Scientist: The target is non-specific lipid-transfer protein 1 from Hordeum vulgare: LNCGQVDSKMKPCLTYVQGGPGPSGECCNGVRDLHNQAQSSGDRQTVCNCLKGIARGIHNLNLNNAASIPSKCNVNVPYTISPDIDCSRIY

The starting antibody Fv, with heavy (H:) and light (L:) chains each numbered sequentially, is: VH: QVQLVQSGAEVKKPGASVKVSCKASGYDFYYHNIHWVRQAPGQGLEWMGYIMVFFDTANYHQNFKDRVTMTRDTSISTAYMELSRLRSDDTAVYYCARDGLDDLRYTGLDPWGQGTTVTVSS VL: DIVMSQSPSSLSASVGDRVTITCKSSQSIYNSQYGRNELAWYQQKPGKSPKLLIYWASTRASGVPDRFSGSGSGTDFTLTISSLQPEDFATYYCQQDYTPSTFGQGTKLEIK

Folding the sequences together gives this model.
């Protein structure tokens, strides 16, 4: 699992995290796919760091929309998706 | 050393296209956006747009959106800007520049490439 | 577009002078989610690429001398050079990055 794979799965969320409507079905499918593919603690930490990197690179990120993705998609993500994620605590 | 090194000067005729390359080194190319900014002779800086390297997704200034394409190749850490249907008033120095980071947050453009002079003349 | 207006367009000053350059945006560029102004200042010497001086309105970039400082909030911003040096001859630009980015028109600083 690498950041190229994470980013391709998360790309459909871009409109939503920039303040648009959603999250779309494709956005939620991407989050779910990543959750299911991250089978080791190493995978989960990789996903976390990739998401952190994406969040920092999005100009005018809507913080509330980004943070809402796991709950609105019914996916258990053990951190808040934001530019400030603490990935050191992911096991 | 964080560096952006651009391709060499170009001379083009009106109606042609130009593609400028920007090779990055010294940092993780994948996680920093690349902006393109031009400067006509004796004029100020004009922002053209940027590409999100990780999403391969560009955002263009309205003045350029129908003539510019911004792409990248992550395997060689290189960004590209292609401007089509060139006019004489497209004569300028074209810069690439990276989003800078402080405490994992975007700052300003740092560093800049050395610039690529594009001259459009009949 | 958010319009960035710099003033003055040019000025001359002597070594050792205190110089101020202003930049005004057509709307607020304060980002309340991050608690910062999305404003940067650049220095460009003739024939050279721009160099980042200040970001977030008041934070000096690495390696920038402490005679350069930035201030302001919302729509009104100032770059100050507290004691002008011969190497400060350049054109200075402000930039907003709150929406698709725009630059001010530049301020040319000439040293007497």
């Amino acid at each position: 699992l690498n950041c190229g794979q994470v980013d391709s799965k998360m790309k459909p969320c871009l409109t939503y995290v920039q303040g648009g409507p959603g999250p779309s079905g494709e956005c939620c499918n991407g989050v779910r796919d990543l959750h299911n593919q991250a089978q080791s603690s190493g995978d989960r930490q990789t996903v976390c760091n990739c998401l952190k990197g994406i969040a920092r690179g999005i100009h005018n990120l809507n913080l509330n929309n980004a943070a809402s993705i796991p709950s609105k998609c019914n996916v258990n993500v053990p951190y808040t998706i934001s530019p400030d994620i603490d990935c050191s605590r992911i096991y | 050393q964080v560096q952006l090194v651009q391709s060499g000067a170009e001379v083009k005729k009106p109606g042609a296209s130009v593609k400028v390359s920007c090779k990055a080194s010294g940092y993780d190319f994948y996680y920093h956006n690349i902006h393109w900014v031009r400067q006509a002779p004796g004029q100020g800086l004009e922002w053209m747009g940027y590409i999100m390297v990780f999403f391969d997704t560009a955002n263009y200034h309205q003045n350029f959106k129908d003539r510019v394409t911004m792409t990248r190749d992550t395997s060689i850490s290189t960004a590209y800007m292609e401007l089509s249907r060139l006019r004489s008033d497209d004569t300028a120095v074209y810069y690439c520049a990276r989003d800078g980071l402080d405490d994992l947050r975007y700052t300003g453009l740092d560093p800049w490439g050395q610039g690529t002079t594009v001259t459009v003349s009949s | 577009d958010i319009v960035m207006s710099q003033s003055p367009s040019s000025l001359s000053a002597s070594v050792g002078d205190r110089v101020t350059i202003t930049c005004k945006s057509s709307q607020s560029i304060y980002n309340s989610q991050y608690g910062r102004n999305e404003l940067a200042w650049y220095q460009q010497k003739p024939g050279k690429s721009p160099k980042l001086l200040i970001y977030w309105a008041s934070t000096r970039a690495s390696g920038v001398p402490d005679r350069f400082s930035g201030s302001g909030s919302g729509t009104d911003f100032t770059l100050t050079i507290s004691s002008l040096q011969p190497e400060d001859f350049a054109t200075y630009y402000c930039q907003q990055d709150y929406t698709p980015s725009t630059f001010g028109q530049g301020t040319k600083l000439e040293i007497k």

Colleague: All structures here are modelled, so every effect on binding is a prediction rather than a measurement.

Scientist: H:Arg105 has no stable contact with the target. What's H:Arg105→Tyr likely to do to binding?

Colleague: Likely enhance it, making this the best design so far. The tyrosine has no stable contact either, but L:Asn31 gains a hydrogen bond to target Asn60, so the benefit may be indirect.

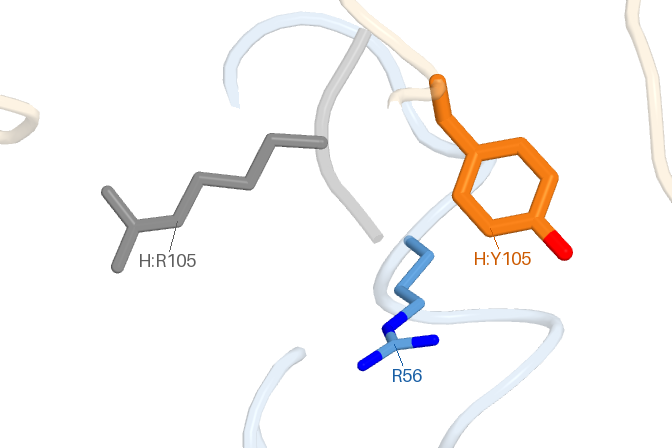
H:Arg105→Tyr near target Arg56, with the old binder overlaid on the new pose, the old side chain gray, the new one orange and target residues blue. The close-ups each come from a single predicted structure, whose polar contacts are dashed; the text counts only contacts that most of the models share.

Scientist: L:Asp97 rests against target His59 and hydrogen-bonds to it through its own backbone. Is L:Asp97→Gln a good or bad idea?

Colleague: Bad idea; predicted binding drops sharply. Glutamine keeps the backbone bond but loses the packing, and H:Phe54 loses touch with target Gly57 and Ile58. A short, acidic side chain may suit the histidine better.

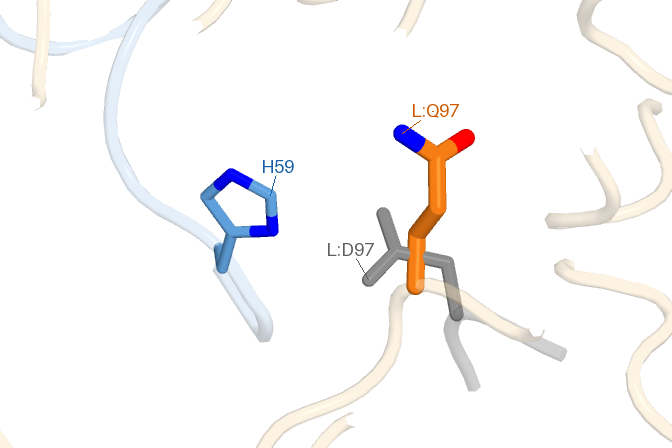
L:Asp97→Gln beside target His59.

Scientist: H:Thr57 grazes target Lys11 and Leu14, H:Tyr106 lies against Arg56 and His59, L:Gln33 hydrogen-bonds along Asn60 to Leu63, and L:Tyr98 brushes His59 and Asn60. What is the expected outcome of H:Thr57→Asp + H:Tyr106→Gln + L:Gln33→Asn + L:Tyr98→Leu?

Colleague: Probably about unchanged binding, so the set isn't kept. H:Gln106 hydrogen-bonds to target His59 and Asn60, and H:Asp57 meets Leu14, while L:Asn33 loses the glutamine's hydrogen bonds. Gains and losses may cancel.

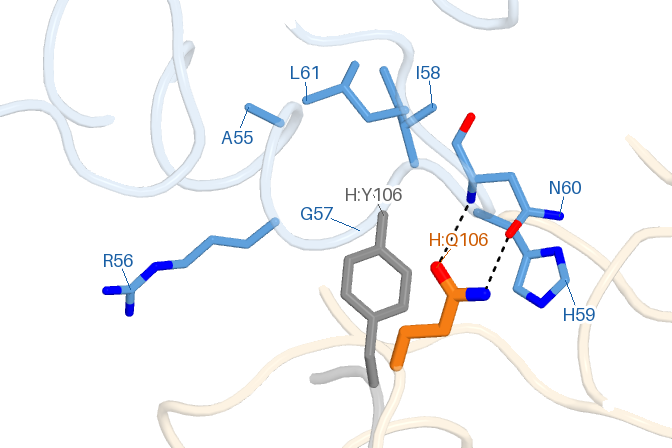
H:Tyr106→Gln along target Ala55 to Leu61.

Scientist: H:Tyr50 skims target His59. H:Phe55 nestles among Asp7, Met10, Lys11, Leu14 and Ile54, its backbone bonding to Lys11. What's H:Tyr50→Ser + H:Phe55→Met likely to do?

Colleague: Likely diminish binding greatly, and no reliable bound arrangement emerges. Flexible methionine may fill that helical patch less well than a flat ring, though either mutation could be responsible.

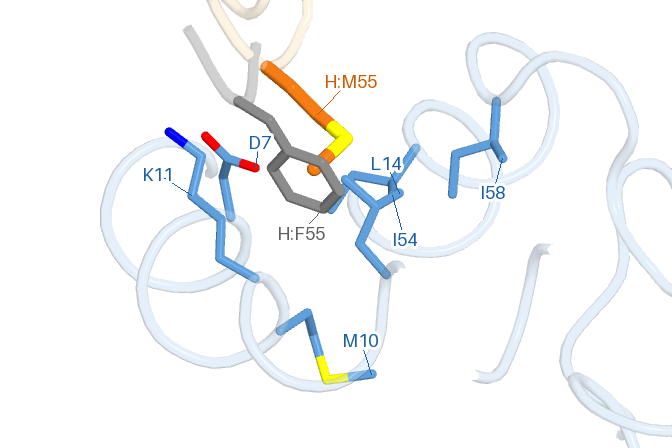
H:Phe55→Met with target Asp7, Met10, Lys11, Leu14, Ile54 and Ile58.

Scientist: Back to L:Asp97, which leans on target His59. Is L:Asp97→Ser a good or bad idea?

Colleague: Bad idea; binding is predicted to drop. Serine only grazes target His59 and Asn60, and is perhaps too small to support the histidine. H:Asp99 picks up a hydrogen bond to His59, apparently without making up the loss.

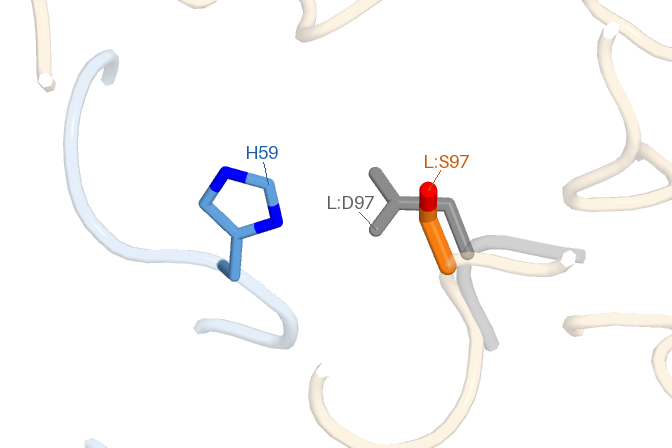
L:Asp97→Ser beside target His59.

Scientist: H:Asn33 hydrogen-bonds to the target's Gly57 backbone, H:Met52 touches Leu14, L:Asn31 bonds to Asn60, and L:Asp97 holds His59. What should we expect from H:Asn33→Thr + H:Met52→His + L:Asn31→Thr + L:Asp97→His?

Colleague: Probably much weaker binding, with no trustworthy placement on the target. Disturbing polar partners and a hydrophobic contact together may be too much, but no single mutation can be blamed.

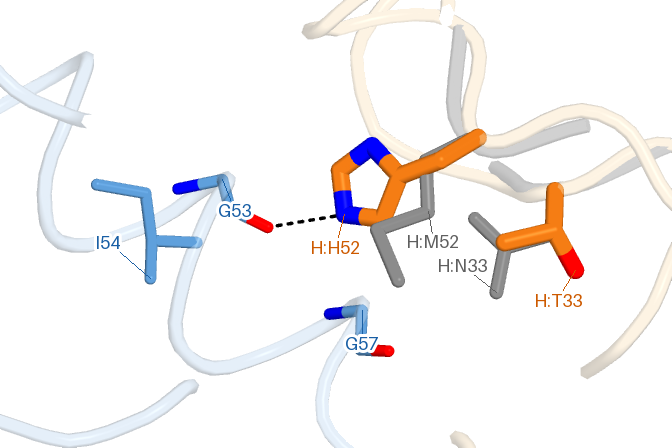
H:Met52→His + H:Asn33→Thr near target Gly53, Ile54 and Gly57, with the old binder overlaid on the new pose.

Scientist: H:Tyr30 hydrogen-bonds to target Asp7, H:Tyr50 skims His59, H:Phe55 fills the helical patch, and H:Tyr105 has no regular partner. What's H:Tyr30→Gln + H:Tyr50→His + H:Phe55→Lys + H:Tyr105→Asp likely to do?

Colleague: Likely weaken binding severely, leaving the complex too uncertain to read contacts from. Burying lysine's charge beside target Met10, Leu14 and Ile54 could be costly, though the other mutations may contribute.

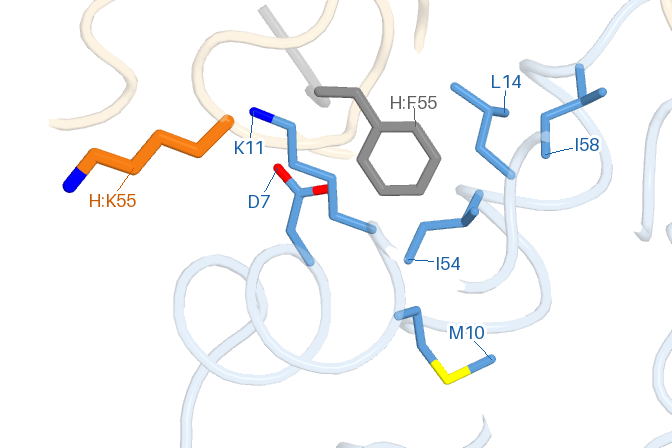
H:Phe55→Lys with target Asp7, Met10, Lys11, Leu14, Ile54 and Ile58.

Scientist: L:Tyr34 lies against target Asn60 and Leu63 and bonds to the Leu61 backbone, while L:Pro100 sits against His59. Is L:Tyr34→Asn + L:Pro100→Leu a good or bad idea?

Colleague: Bad idea; expected affinity falls steeply, and the binder finds no convincing position. Asparagine lacks tyrosine's reach, and leucine may reshape the proline's loop. Their effects can't be separated here.

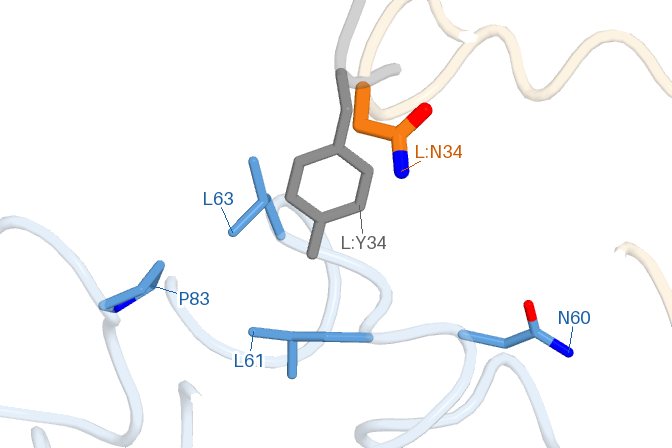
L:Tyr34→Asn with target Asn60, Leu61, Leu63 and Pro83.

Scientist: H:Phe54 covers target Ile54, Gly57 and Ile58, next to H:Phe55 in its patch. L:Tyr34 grips the target's Asn60 loop, which L:Tyr98 only brushes. What is the expected outcome of H:Phe54→Tyr + H:Phe55→Arg + L:Tyr34→Asn + L:Tyr98→Ser?

Colleague: Probably greatly diminished binding. There is no dependable structure to explain it, but adding polarity at the hydrophobic patch while trimming a loop contact plausibly weakens both regions.

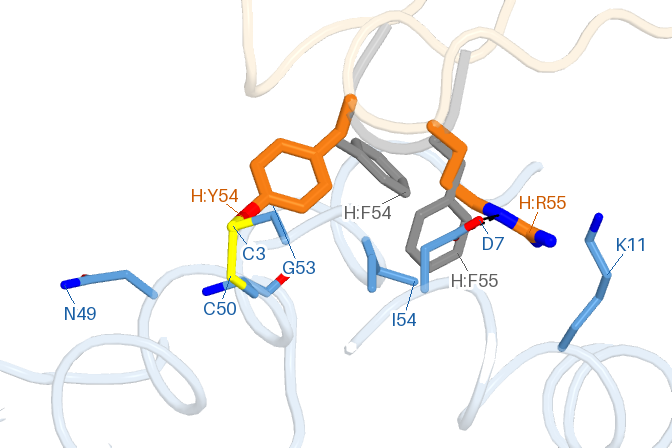
H:Phe55→Arg + H:Phe54→Tyr near target Cys3, Asp7, Lys11 and Ile54, with the old binder overlaid on the new pose.

Scientist: H:Tyr106 lies against target Arg56 and His59. What's H:Tyr106→Pro likely to do?

Colleague: Likely diminish binding a great deal. Proline touches the same residues, but elsewhere H:Tyr31 loses target Gly53, H:Phe54 loses Ile58, and L:Asn31 loses Asn60, although other contacts form. Since glutamine is tolerated here in combination, proline's backbone constraint may matter more than the missing aromatic ring.

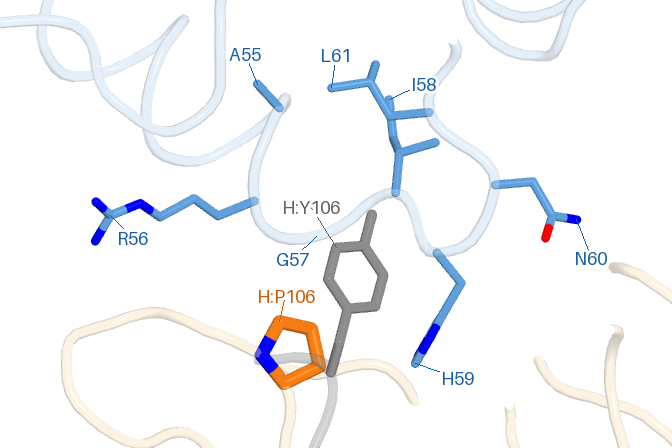
H:Tyr106→Pro along target Ala55 to Leu61.

Scientist: L:Pro100 sits against target His59. Is L:Pro100→Gly a good or bad idea?

Colleague: Bad idea; modelled binding drops. Glycine hardly reaches target His59 or Asn60, and L:Asn31 and L:Tyr34 lose their hydrogen bonds to that loop. Proline probably supplies both a contact surface and useful stiffness.

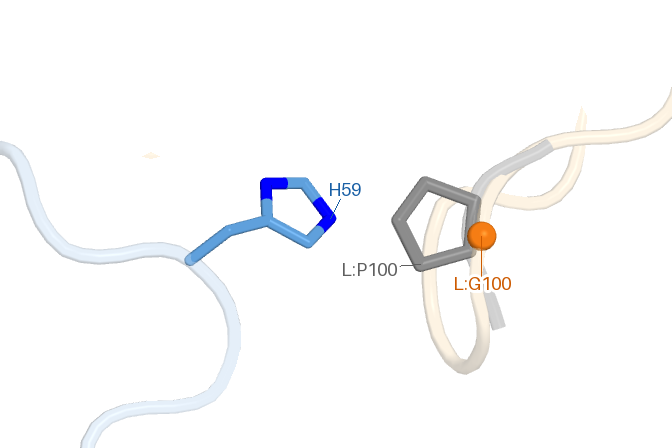
L:Pro100→Gly beside target His59.

Scientist: L:Gln33 hydrogen-bonds to target Asn60 and the backbones of Leu61 and Leu63, and touches Asn62 and Leu63. What should we expect from L:Gln33→Asn alone?

Colleague: Probably much weaker binding. Asparagine keeps only the Asn62 contact, presumably because its amide falls one carbon short. The earlier combination containing it holds steady, so the accompanying mutations may compensate there.

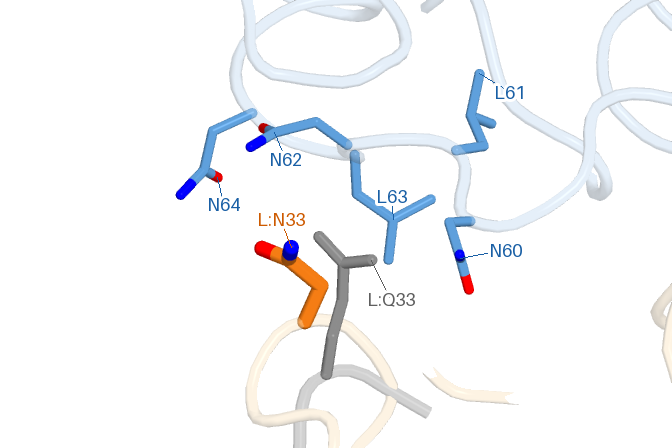
L:Gln33→Asn along target Asn60 to Asn64.

Scientist: H:Tyr30 touches and hydrogen-bonds to target Asp7, while H:Leu104 has no persistent contact in the best design so far. What's H:Tyr30→Arg + H:Leu104→Gly likely to do?

Colleague: Likely enhance binding, so both join H:Tyr105 in the best design so far. H:Arg30 forms a salt bridge with target Asp7, and H:Gly104 skims Arg56 and Pro83. H:Tyr31 also bonds to Asp7, and H:Asp99 replaces L:Asp97 as a partner of His59. Charge pairing is a plausible reason, but glycine's flexibility could contribute.

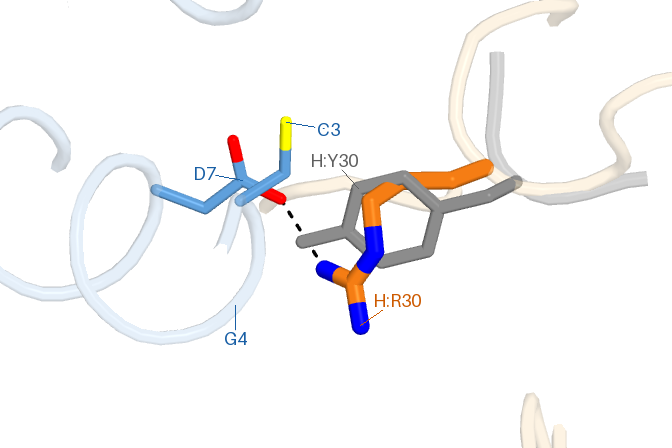
H:Tyr30→Arg with target Cys3, Gly4 and Asp7.

Scientist: H:Tyr106 now rests on target His59, while L:Thr59, L:Tyr98 and L:Ser101 have no lasting contacts. Is H:Tyr106→Gln + L:Thr59→Asn + L:Tyr98→Leu + L:Ser101→Thr a good or bad idea?

Colleague: A modestly good idea; predicted affinity rises slightly, and the set is kept. H:Gln106 hydrogen-bonds to the target's Gly57 backbone, while the new light-chain residues touch little or nothing. L:Asn31 and L:Gln33 regain bonds to target Asn60, and L:Asp97 takes His59 back from H:Asp99. Better bonding along this stretch may explain the gain, though no mutation is isolated.

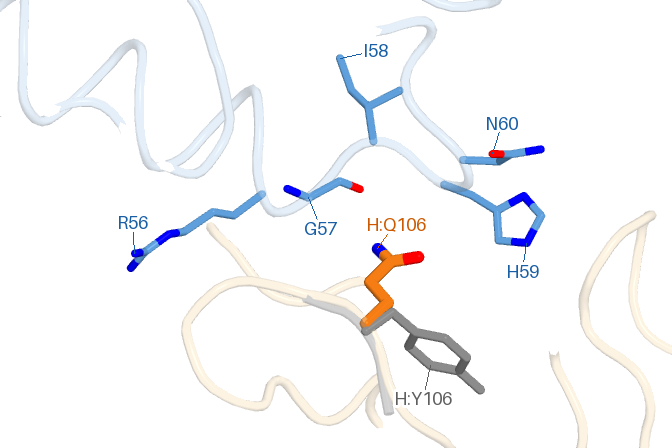
H:Tyr106→Gln along target Arg56 to Asn60.

Scientist: Which design is best overall?

Colleague: That one, predicted to bind far better than the start. It carries H:Tyr30→Arg + H:Leu104→Gly + H:Arg105→Tyr + H:Tyr106→Gln + L:Thr59→Asn + L:Tyr98→Leu + L:Ser101→Thr.

Its sequence is: VH: QVQLVQSGAEVKKPGASVKVSCKASGYDFRYHNIHWVRQAPGQGLEWMGYIMVFFDTANYHQNFKDRVTMTRDTSISTAYMELSRLRSDDTAVYYCARDGLDDGYQTGLDPWGQGTTVTVSS VL: DIVMSQSPSSLSASVGDRVTITCKSSQSIYNSQYGRNELAWYQQKPGKSPKLLIYWASNRASGVPDRFSGSGSGTDFTLTISSLQPEDFATYYCQQDLTPTTFGQGTKLEIK

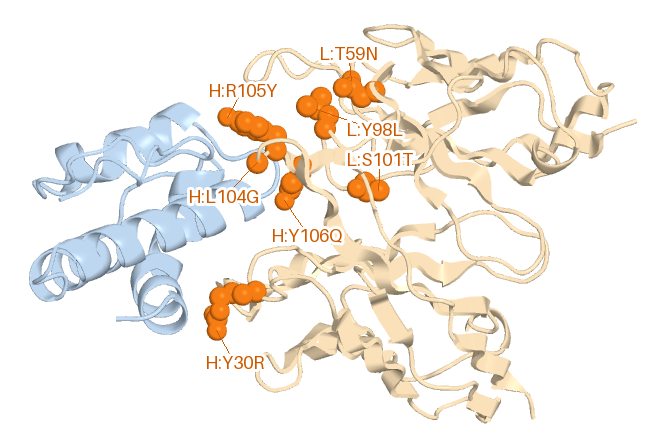
The whole final complex, with the target pale blue, the binder pale orange and side chains that differ from the start as orange spheres.

Scientist: So what does this target want from a binder?

Colleague: On the target's helices, the predictions favor hydrophobic side chains: H:Met52, H:Phe54 and H:Phe55 together cover Met10, Leu14, Ile54 and Ile58. At the edge, a positive H:Arg30 pairs with target Asp7. In the final model, H:Tyr105 also rests on target Pro83 and hydrogen-bonds to Asp84.

From target Gly57 to Leu63, they favor hydrogen-bonding groups with suitable reach: amides at H:Asn33 and H:Gln106 for the Gly57 backbone, L:Asn31 for Asn60, and L:Gln33 and L:Tyr34 for the backbone beyond. Near target His59, they prefer L:Asp97 and L:Pro100 to every replacement tried.

They disfavor proline at H:106 and shortening L:Gln33 on its own. Replacing H:Phe55 or L:Tyr34 also looks risky, although that evidence comes only from combined mutations.